# Interface mutations in a minibinder against SH3 domain-binding glutamic acid-rich-like protein

The target was SH3 domain-binding glutamic acid-rich-like protein from Phlebobranchia.

Target sequence: MGIVVYTTSVFLDKSMRDHQDKVLQFLEVNNIEAEIIDLTMHTSARDVMLERMPEDKKNGKVLPPQVFNGDVYCGSYEDFFLASEEGLPFSFFRIPPPPNSYEEKLLIKKNGCP

Starting minibinder: SEPVSYEDFSPEDQRLVRRREREARRALEAERSRALSAGQPGSALSRSDVEWLTFMAAAQVARENQARRNQ

Co-folded model of the target and the binder:
């Protein structure tokens, strides 16, 4: 199982909608496959999401969007934003960047390998 | 289902969301207060806790509105 994104169709404010849209748009633009689980439509899904999240993250960042890759918790929008500001959005999703991309070059420079 | 923002709920529905959030918050605060008195780890509600409770209340109101429209 690859990337899973917990989403919502009900937003507390426009900022929440914008944040979710940015995560989903990144996936769409880069043709990254992901399973979308809408918390509004799946009443049991929030309990599953919370169970999968690290205990220390449950105190702060529990609203959608929440991103997983397999059993690994990737983060919320804030984590995606911070990774993107560092030039590492593919690393946020725990997937390799495209060959010859800016992010690949950053990872080689930082770690000595892609 | 069509995406909706709490800001676009009717004033009546917004009041219902706030009421339900307050009720849920008081219940959770009481639960955490009892846990602390029993020697268990517990904490005051955070801003994220309140946002989650408000989200749950808004989602429930949206589901109820959809059910009424389908009647």
């Amino acid at each position: 199982m690859g990337i899973v994104v917990y989403t919502t169709s009900v937003f507390l404010d426009k900022s929440m909608r914008d944040h979710q849209d940015k995560v989903l748009q990144f996936l769409e633009v880069n043709n990254i496959e992901a399973e979308i689980i809408d918390l509004t439509m799946h009443t049991s899904a929030r309990d599953v999401m919370l169970e999968r999240m690290p205990e220390d993250k449950k105190n702060g960042k529990v609203l959608p969007p929440q991103v997983f890759n397999g059993d690994v918790y990737c983060g919320s929008y804030e984590d995606f934003f911070l990774a993107s500001e560092e030039g590492l959005p593919f690393s946020f999703f725990r997937i390799p960047p495209p060959p010859n991309s800016y992010e690949e070059k950053l990872l080689i420079k930082k770690n000595g390998c892609p | 289902s069509e995406p909706v923002s709490y800001e676009d709920f009717s004033p009546e529905d917004q009041r219902l969301v706030r009421r339900r959030e307050r009720e849920a918050r008081r219940a959770l605060e009481a639960e955490r207060s009892r846990a602390l008195s029993a020697g268990q780890p517990g904490s005051a509600l955070s801003r994220s806790d309140v946002e989650w409770l408000t989200f749950m209340a808004a989602a429930q109101v949206a589901r109820e509105n959809q059910a009424r429209r389908n009647q």

All structures and binding outcomes described here were predicted by computer, and none was measured.

## 1. Ser1 to Ile

The binder's Ser1, at the tip of its N-terminal loop, lay against target Met41. With Ile in its place, predicted binding was essentially unchanged, and the starting design remained the incumbent. Ile1 reached target Thr40 as well as Met41, and binder Glu7 gained a salt bridge to target Lys14, but binder Val4 and Thr54 lost packing. These shifts may have cancelled out.

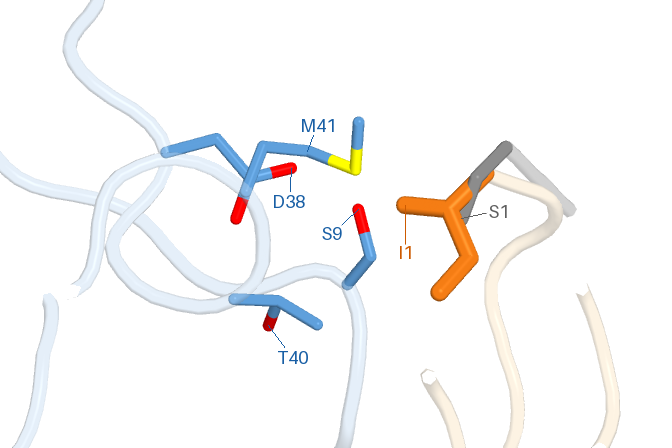
Ser1 to Ile near target Thr40 and Met41, with the old side chain in gray, the new one in orange and target residues in blue. Throughout, dashed lines are the polar contacts of just the one model drawn; the text follows the consensus of the predictions, so the two can differ.

## 2. Trp52 to Tyr and Phe55 to Lys

In the binder's second helix, Trp52 rested on target Arg46, Val62 and Leu63, and Phe55 on Thr8, Leu12, Met16, Leu63 and Pro64. Replacing them with Tyr and Lys was expected to reduce affinity. The mutant could not be placed reliably on the target. A charge in such nonpolar surroundings was plausibly costly, although the smaller ring at position 52 may also have contributed.

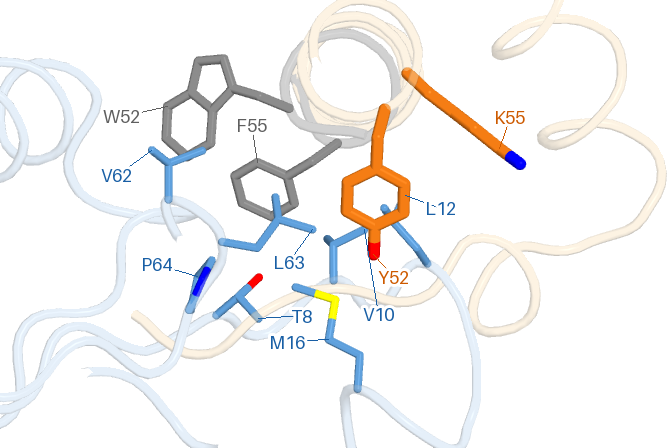
Trp52 to Tyr and Phe55 to Lys, overlaid on the incumbent's pose near target Leu12, Met16, Val62 and Leu63.

## 3. Glu51 to Asp

Glu51, in the same binder helix, only grazed target Leu12 and Leu63. Shortening it to Asp left predicted binding about the same. Asp51 settled against Leu63, but an acid probably had little to gain from a leucine.

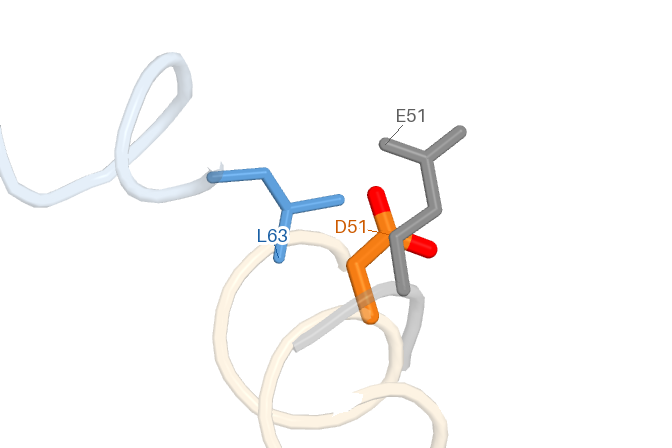
Glu51 to Asp beside target Leu63.

## 4. Ser1 to Asn

The binder's Ser1, which touched target Met41, was changed to Asn. The modelled interface neither improved nor deteriorated appreciably. Asn1 kept the same contact, suggesting that this chain end accepted polar and nonpolar residues alike.

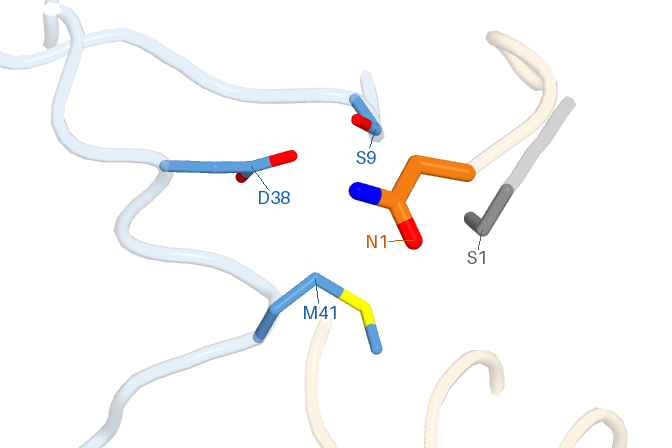
Ser1 to Asn near target Ser9, Asp38 and Met41.

## 5. Met56 to Gln

Binder Met56, which leaned from the second helix onto target Arg46, became Gln. No real change in affinity was predicted. Gln56 had no persistent partner on the target, so the methionine contact had apparently been worth little.

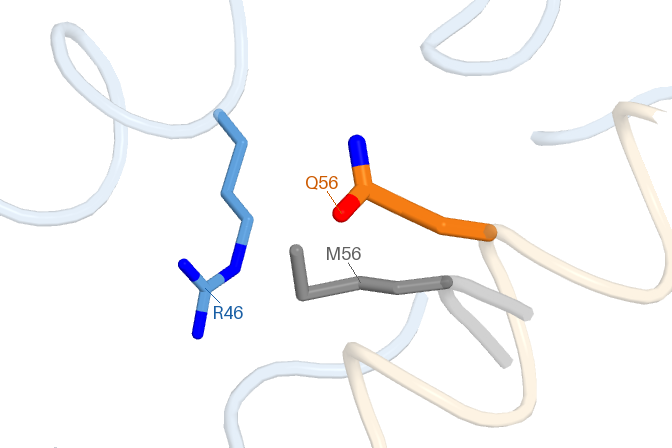
Met56 to Gln beside target Arg46.

## 6. Met56 to Tyr and Ala62 to Leu

Two helical binder residues were enlarged: Met56, against target Arg46, to Tyr, and Ala62, just within reach of target Val10, to Leu. This mutant was expected to be a weaker binder. Its position on the target was too uncertain for contacts to be assigned. Crowding by either side chain was a possible cause.

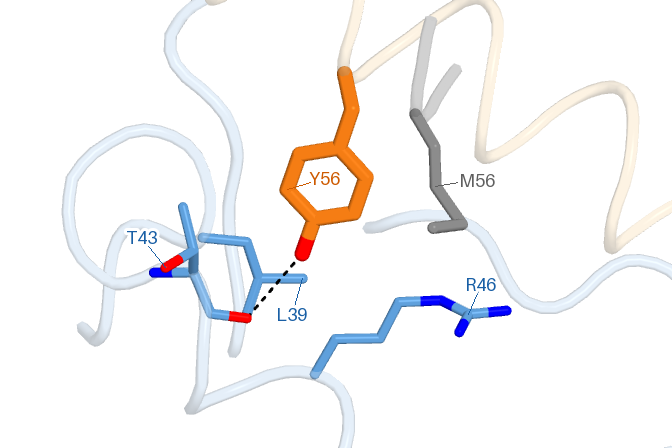
Met56 to Tyr near target Leu39, Thr43 and Arg46.

## 7. Glu7 to Pro and Ser48 to Gln

Glu7, in the binder's N-terminal loop, touched target Asp13, while Ser48, in the second helix, lay against target Gly60 and hydrogen-bonded to its backbone. With Pro and Gln at these positions, predicted binding was largely unchanged. Pro7 merely brushed target Phe11 and Leu12, Gln48 touched Gly60 without the bond, and binder Thr54 left Leu12. None of the lost contacts appeared essential.

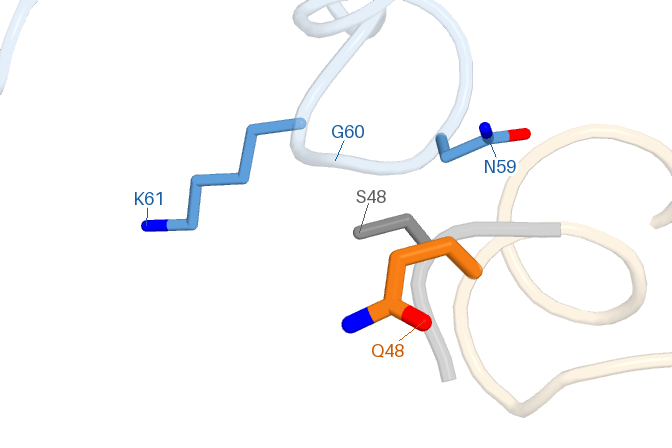
Ser48 to Gln beside target Asn59, Gly60 and Lys61.

## 8. Ser48 to Asn

The binder's Ser48, hydrogen-bonded to the backbone of target Gly60, was replaced by Asn. The mutant was expected to bind about as well as the incumbent. Asn48 preserved the bond, with its amide presumably standing in for the hydroxyl.

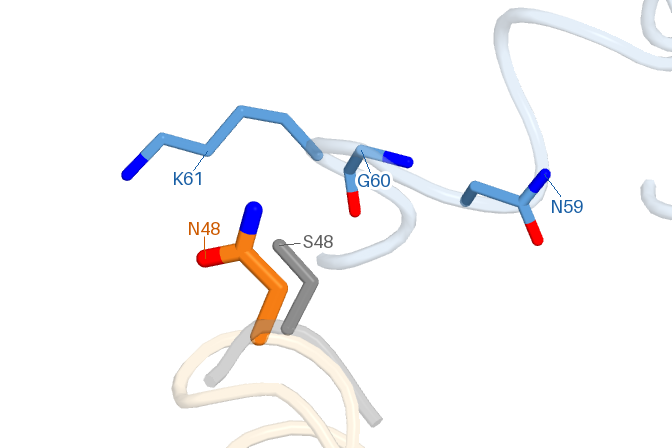
Ser48 to Asn beside target Asn59, Gly60 and Lys61.

## 9. Glu51 to Pro

Proline was substituted for binder Glu51, which had only marginal contact with target Leu12 and Leu63. The modelled interface deteriorated, and no dependable binding pose emerged. Since Asp had been tolerated, the likely cause lay in the backbone. Proline lacks the amide hydrogen used in helical hydrogen bonds and could have distorted the helix next to binder Trp52.

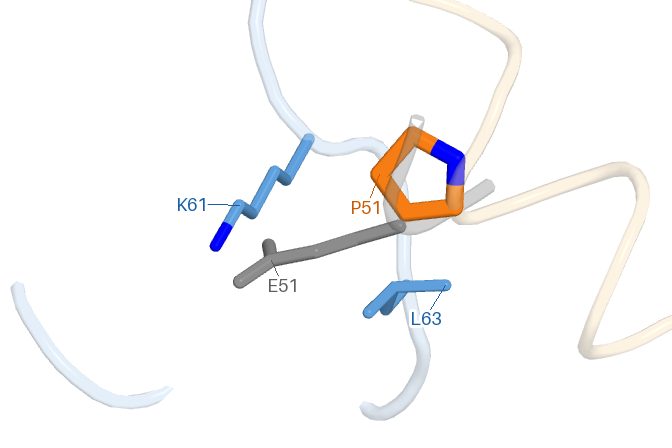
Glu51 to Pro near target Lys61 and Leu63.

## 10. Ser46 to Asn

Ser46, in the binder loop preceding the second helix, scarcely reached target Asn59. Its mutation to Asn had no notable effect on predicted binding. The new residue remained just as peripheral, probably too far out to matter.

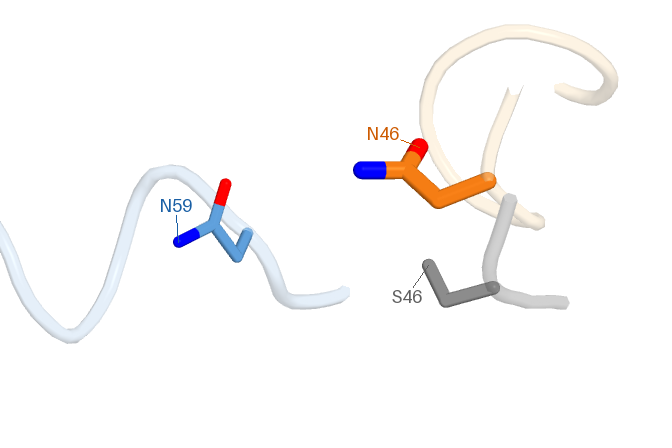
Ser46 to Asn near target Asn59.

## 11. Ala59 to Asn

Binder Ala59, in the second helix, made only glancing contact with target Val10. Changing it to Asn greatly improved predicted binding, and the mutant became the incumbent. The binder's new Asn59 nestled against target Val10, Thr40 and Arg46 and hydrogen-bonded to Thr40. It apparently filled space that alanine had left empty while supplying a polar partner. The gain came even though binder Arg63 now sat near the similarly charged target Arg46.

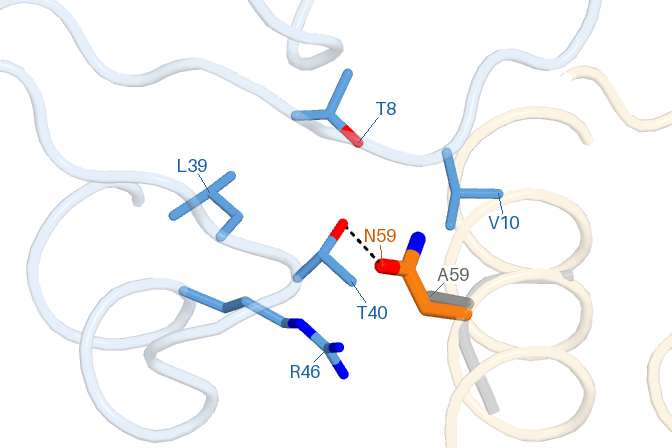
Ala59 to Asn among target Val10, Thr40 and Arg46.

## 12. Ser48 to Gln

In the new incumbent, binder Ser48 still touched target Gly60 and bonded to its backbone. Gln, this time introduced alone, left the expected affinity much as it was. The contact survived without the hydrogen bond, again suggesting that the bond was dispensable.

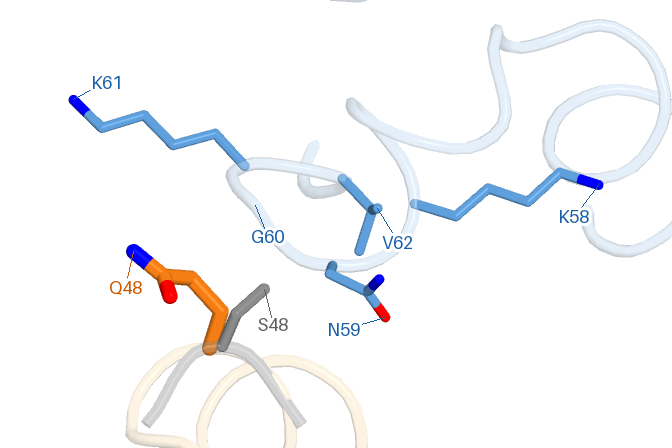
Ser48 to Gln alongside the target segment from Lys58 to Val62.

## 13. Phe55 to Trp and Arg63 to Glu

Binder Phe55, surrounded by target Thr8, Leu12, Met16, Leu39, Leu63 and Pro64, became Trp. Further along the helix, Arg63, which touched target Thr43 and lay near Arg46, became Glu. The modelled interface improved, and both mutations were carried forward.

Trp55 packed against target Thr8, Leu12, Leu39, Arg46 and Leu63, and formed hydrogen bonds to Thr8 and the backbone of Val10. Unlike phenylalanine, tryptophan offers a hydrogen-bond donor within a broad nonpolar ring. Glu63 made no lasting contact, but its introduction removed a likely repulsion from Arg46. Either mutation, or both, could have accounted for the gain.

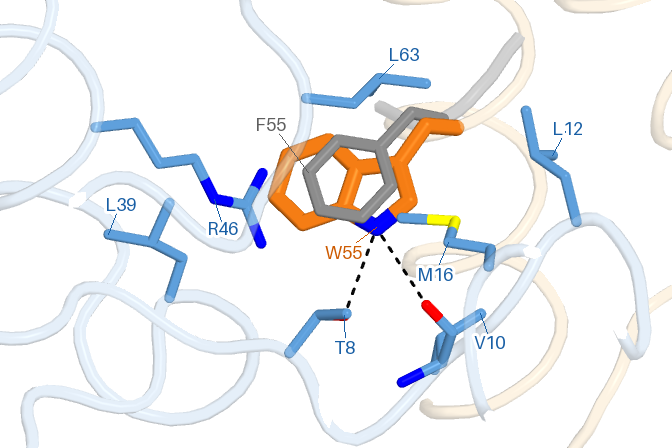
Phe55 to Trp among target Thr8, Val10, Leu12, Leu39, Arg46 and Leu63.

## 14. Val4 to Met and Glu7 to Lys

In the binder's N-terminal loop, Val4 touched target Val10 and made backbone-to-backbone hydrogen bonds with Ser9 and Phe11. Glu7 touched target Asp13 and bonded to the backbone of Lys14. Mutating them to Met and Lys sharply reduced predicted binding.

Met4 kept the backbone bonds but lost Val10, Lys7 had no stable contact, and binder Tyr6 came off target Leu12. New packing by binder Pro3, Trp55 and Met56 did not compensate. Because Pro had been tolerated at position 7, a positive charge near target Lys14 or a poor fit of Met4 seemed likelier causes than loss of the acid itself.

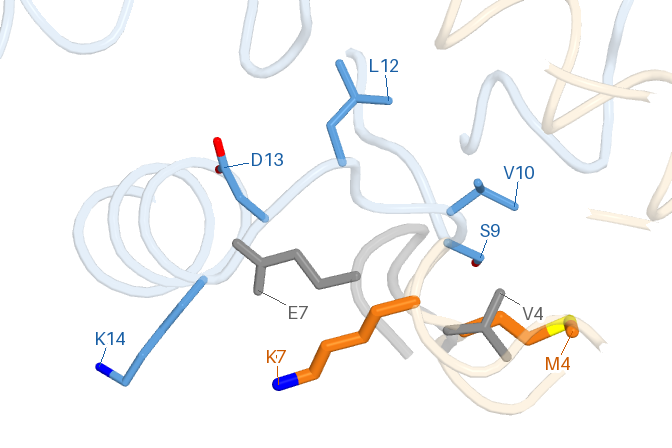
Val4 to Met and Glu7 to Lys along target Ser9, Val10, Leu12, Asp13 and Lys14.

## 15. Ser5 to Phe

Ser5, in the same binder loop, skimmed the target stretch from Phe11 to Lys14. Phe at this position was expected to enhance affinity, and the mutant replaced the incumbent. Its ring lay against target Phe11, Asp13, Lys14 and Arg17, probably covering aromatic and aliphatic surface that serine was too small to reach. Binder Pro3 also gained contact with Phe11 and Arg17, and Ser1 bonded to target Ser9, while Glu7 moved off Asp13.

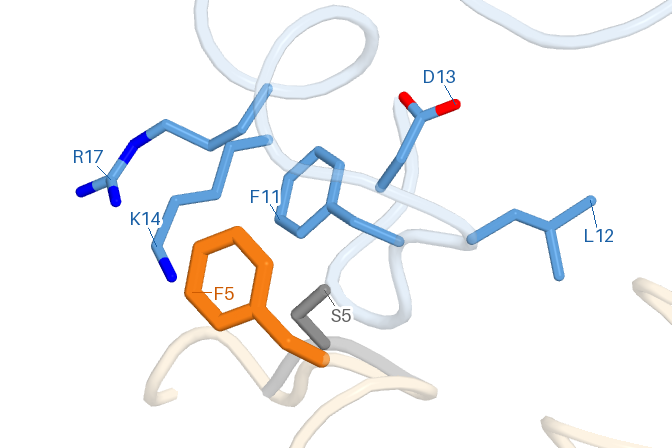
Ser5 to Phe beside target Phe11, Asp13, Lys14 and Arg17.

## 16. Val4 to Met and Trp52 to Asp

Binder Val4, paired with the target backbone and touching Val10, was changed to Met. Trp52, which by now spanned target Arg46, Met49, Leu50, Val62 and Leu63, was changed to Asp. A weaker binder was predicted.

Met4 retained its backbone bonds and Val10 contact. Asp52 formed a salt bridge with Arg46 but, of the nonpolar residues, kept only Val62. The ion pair probably could not repay the lost hydrophobic burial, although Met4, present in both this mutant and mutant 14, may have shared responsibility.

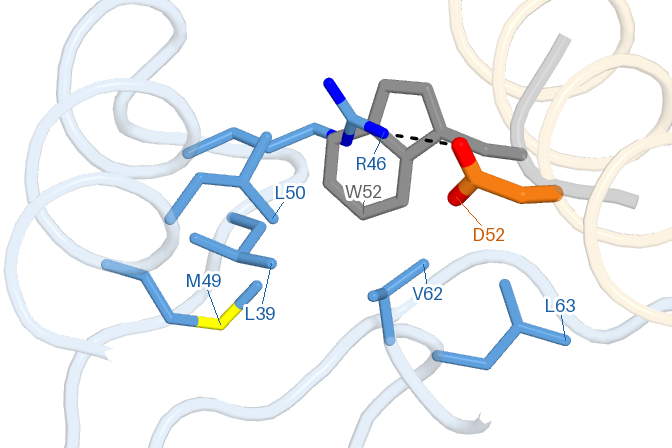
Trp52 to Asp near target Arg46, Met49, Leu50, Val62 and Leu63.

## 17. Pro3 to Ile and Trp52 to Leu

Ile replaced binder Pro3, which lay against target Phe11 and Arg17, and Leu replaced Trp52 on the patch formed by target Arg46, Met49, Leu50, Val62 and Leu63. Predicted binding was reduced. Ile3 kept both of proline's partners, whereas Leu52 reached only Val62 and Leu63. This suggested that the patch needed size as well as hydrophobicity, though a more flexible loop without Pro3 could also have contributed.

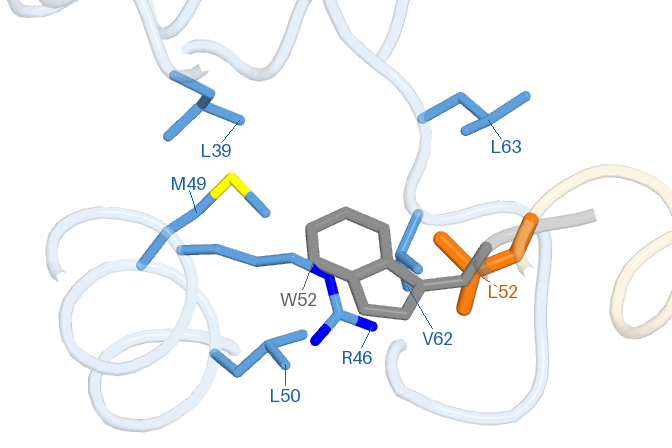
Trp52 to Leu near target Arg46, Met49, Leu50, Val62 and Leu63.

## 18. Trp55 to Leu

The binder's Trp55, which packed on target Thr8, Leu12, Leu39, Arg46 and Leu63 and hydrogen-bonded to Thr8 and the Val10 backbone, was mutated to Leu. The modelled interface deteriorated. Leu55 touched target Val10, Phe11, Leu12 and Met16, but made neither bond and no longer reached Leu39, Arg46 or Leu63. This single mutation supported a role for tryptophan's size and polar ring nitrogen, whose loss new contacts at binder Glu7 did not offset.

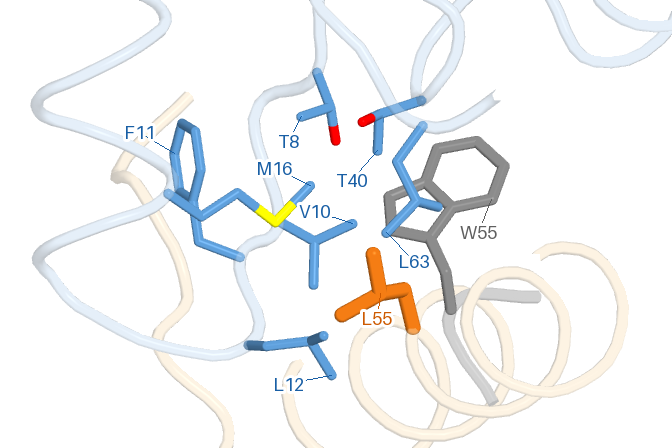
Trp55 to Leu among target Thr8, Val10, Phe11, Leu12, Met16 and Leu63.

## 19. Glu51 to Asp

Binder Glu51, still at the fringe of target Leu12 and Leu63, was again shortened to Asp. Predicted binding was effectively unchanged, and the incumbent was retained. Asp51 met Leu63 while binder Trp55 lost Leu12, an exchange of apparently little consequence.

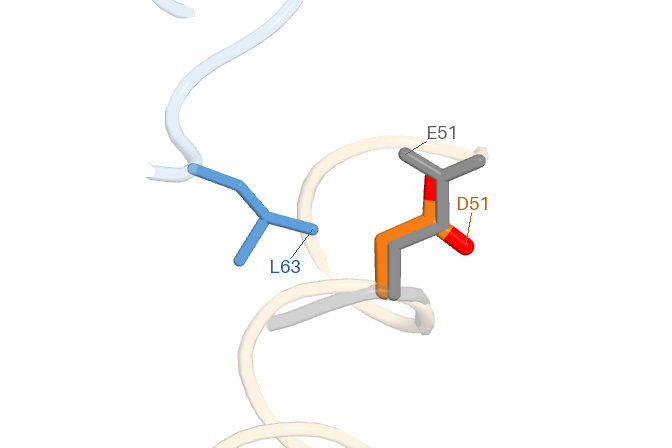
Glu51 to Asp next to target Leu63.

## The final design and what the target favored

The best design was mutant 15, which combined Ser5 to Phe, Phe55 to Trp, Ala59 to Asn and Arg63 to Glu. Its interface was modelled with confidence, and it was expected to be a far stronger binder than the starting design.

Final sequence: SEPVFYEDFSPEDQRLVRRREREARRALEAERSRALSAGQPGSALSRSDVEWLTWMAANQVAEENQARRNQ

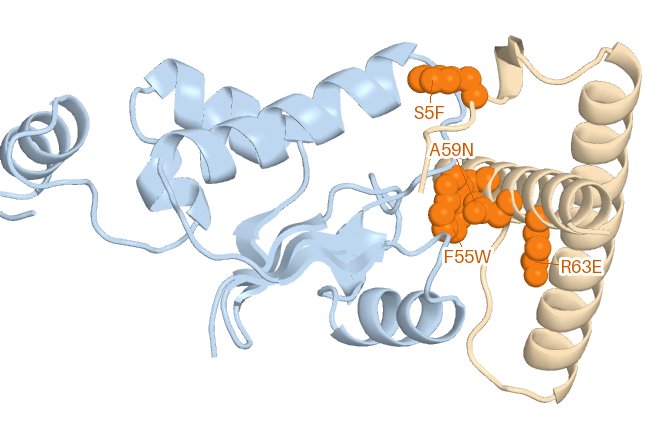
The final complex, with the target in pale blue, the binder in pale orange and side chains that differ from the start as orange spheres.

The predictions favored a binder that held the target with both its N-terminal loop and its second helix. In the loop, Val4 and Tyr6 paired with the target backbone at Ser9 and Phe11, and an aromatic residue at position 5 covered the surface around target Phe11, Lys14 and Arg17.

In the helix, position 59 favored a compact amide able to hydrogen-bond to target Thr40. Position 55 favored Trp, which combined nonpolar packing with bonds to target Thr8 and Val10. Trp also appeared best suited to position 52, over target Met49, Leu50, Val62 and Leu63, although it was never replaced on its own. Avoiding a positive charge at position 63, near target Arg46, may have helped. Binder positions 1, 46 and 48 tolerated the substitutions tried, as did 51 with Asp and 56 with Gln.

The predictions argued against proline at helical position 51 and against shrinking Trp55 to Leu. Less certainly, because these mutations came in pairs, they disfavored smaller or charged residues at 52, Lys at 55 or 7, Met at 4, Ile at 3, and added bulk at 56 and 62 together.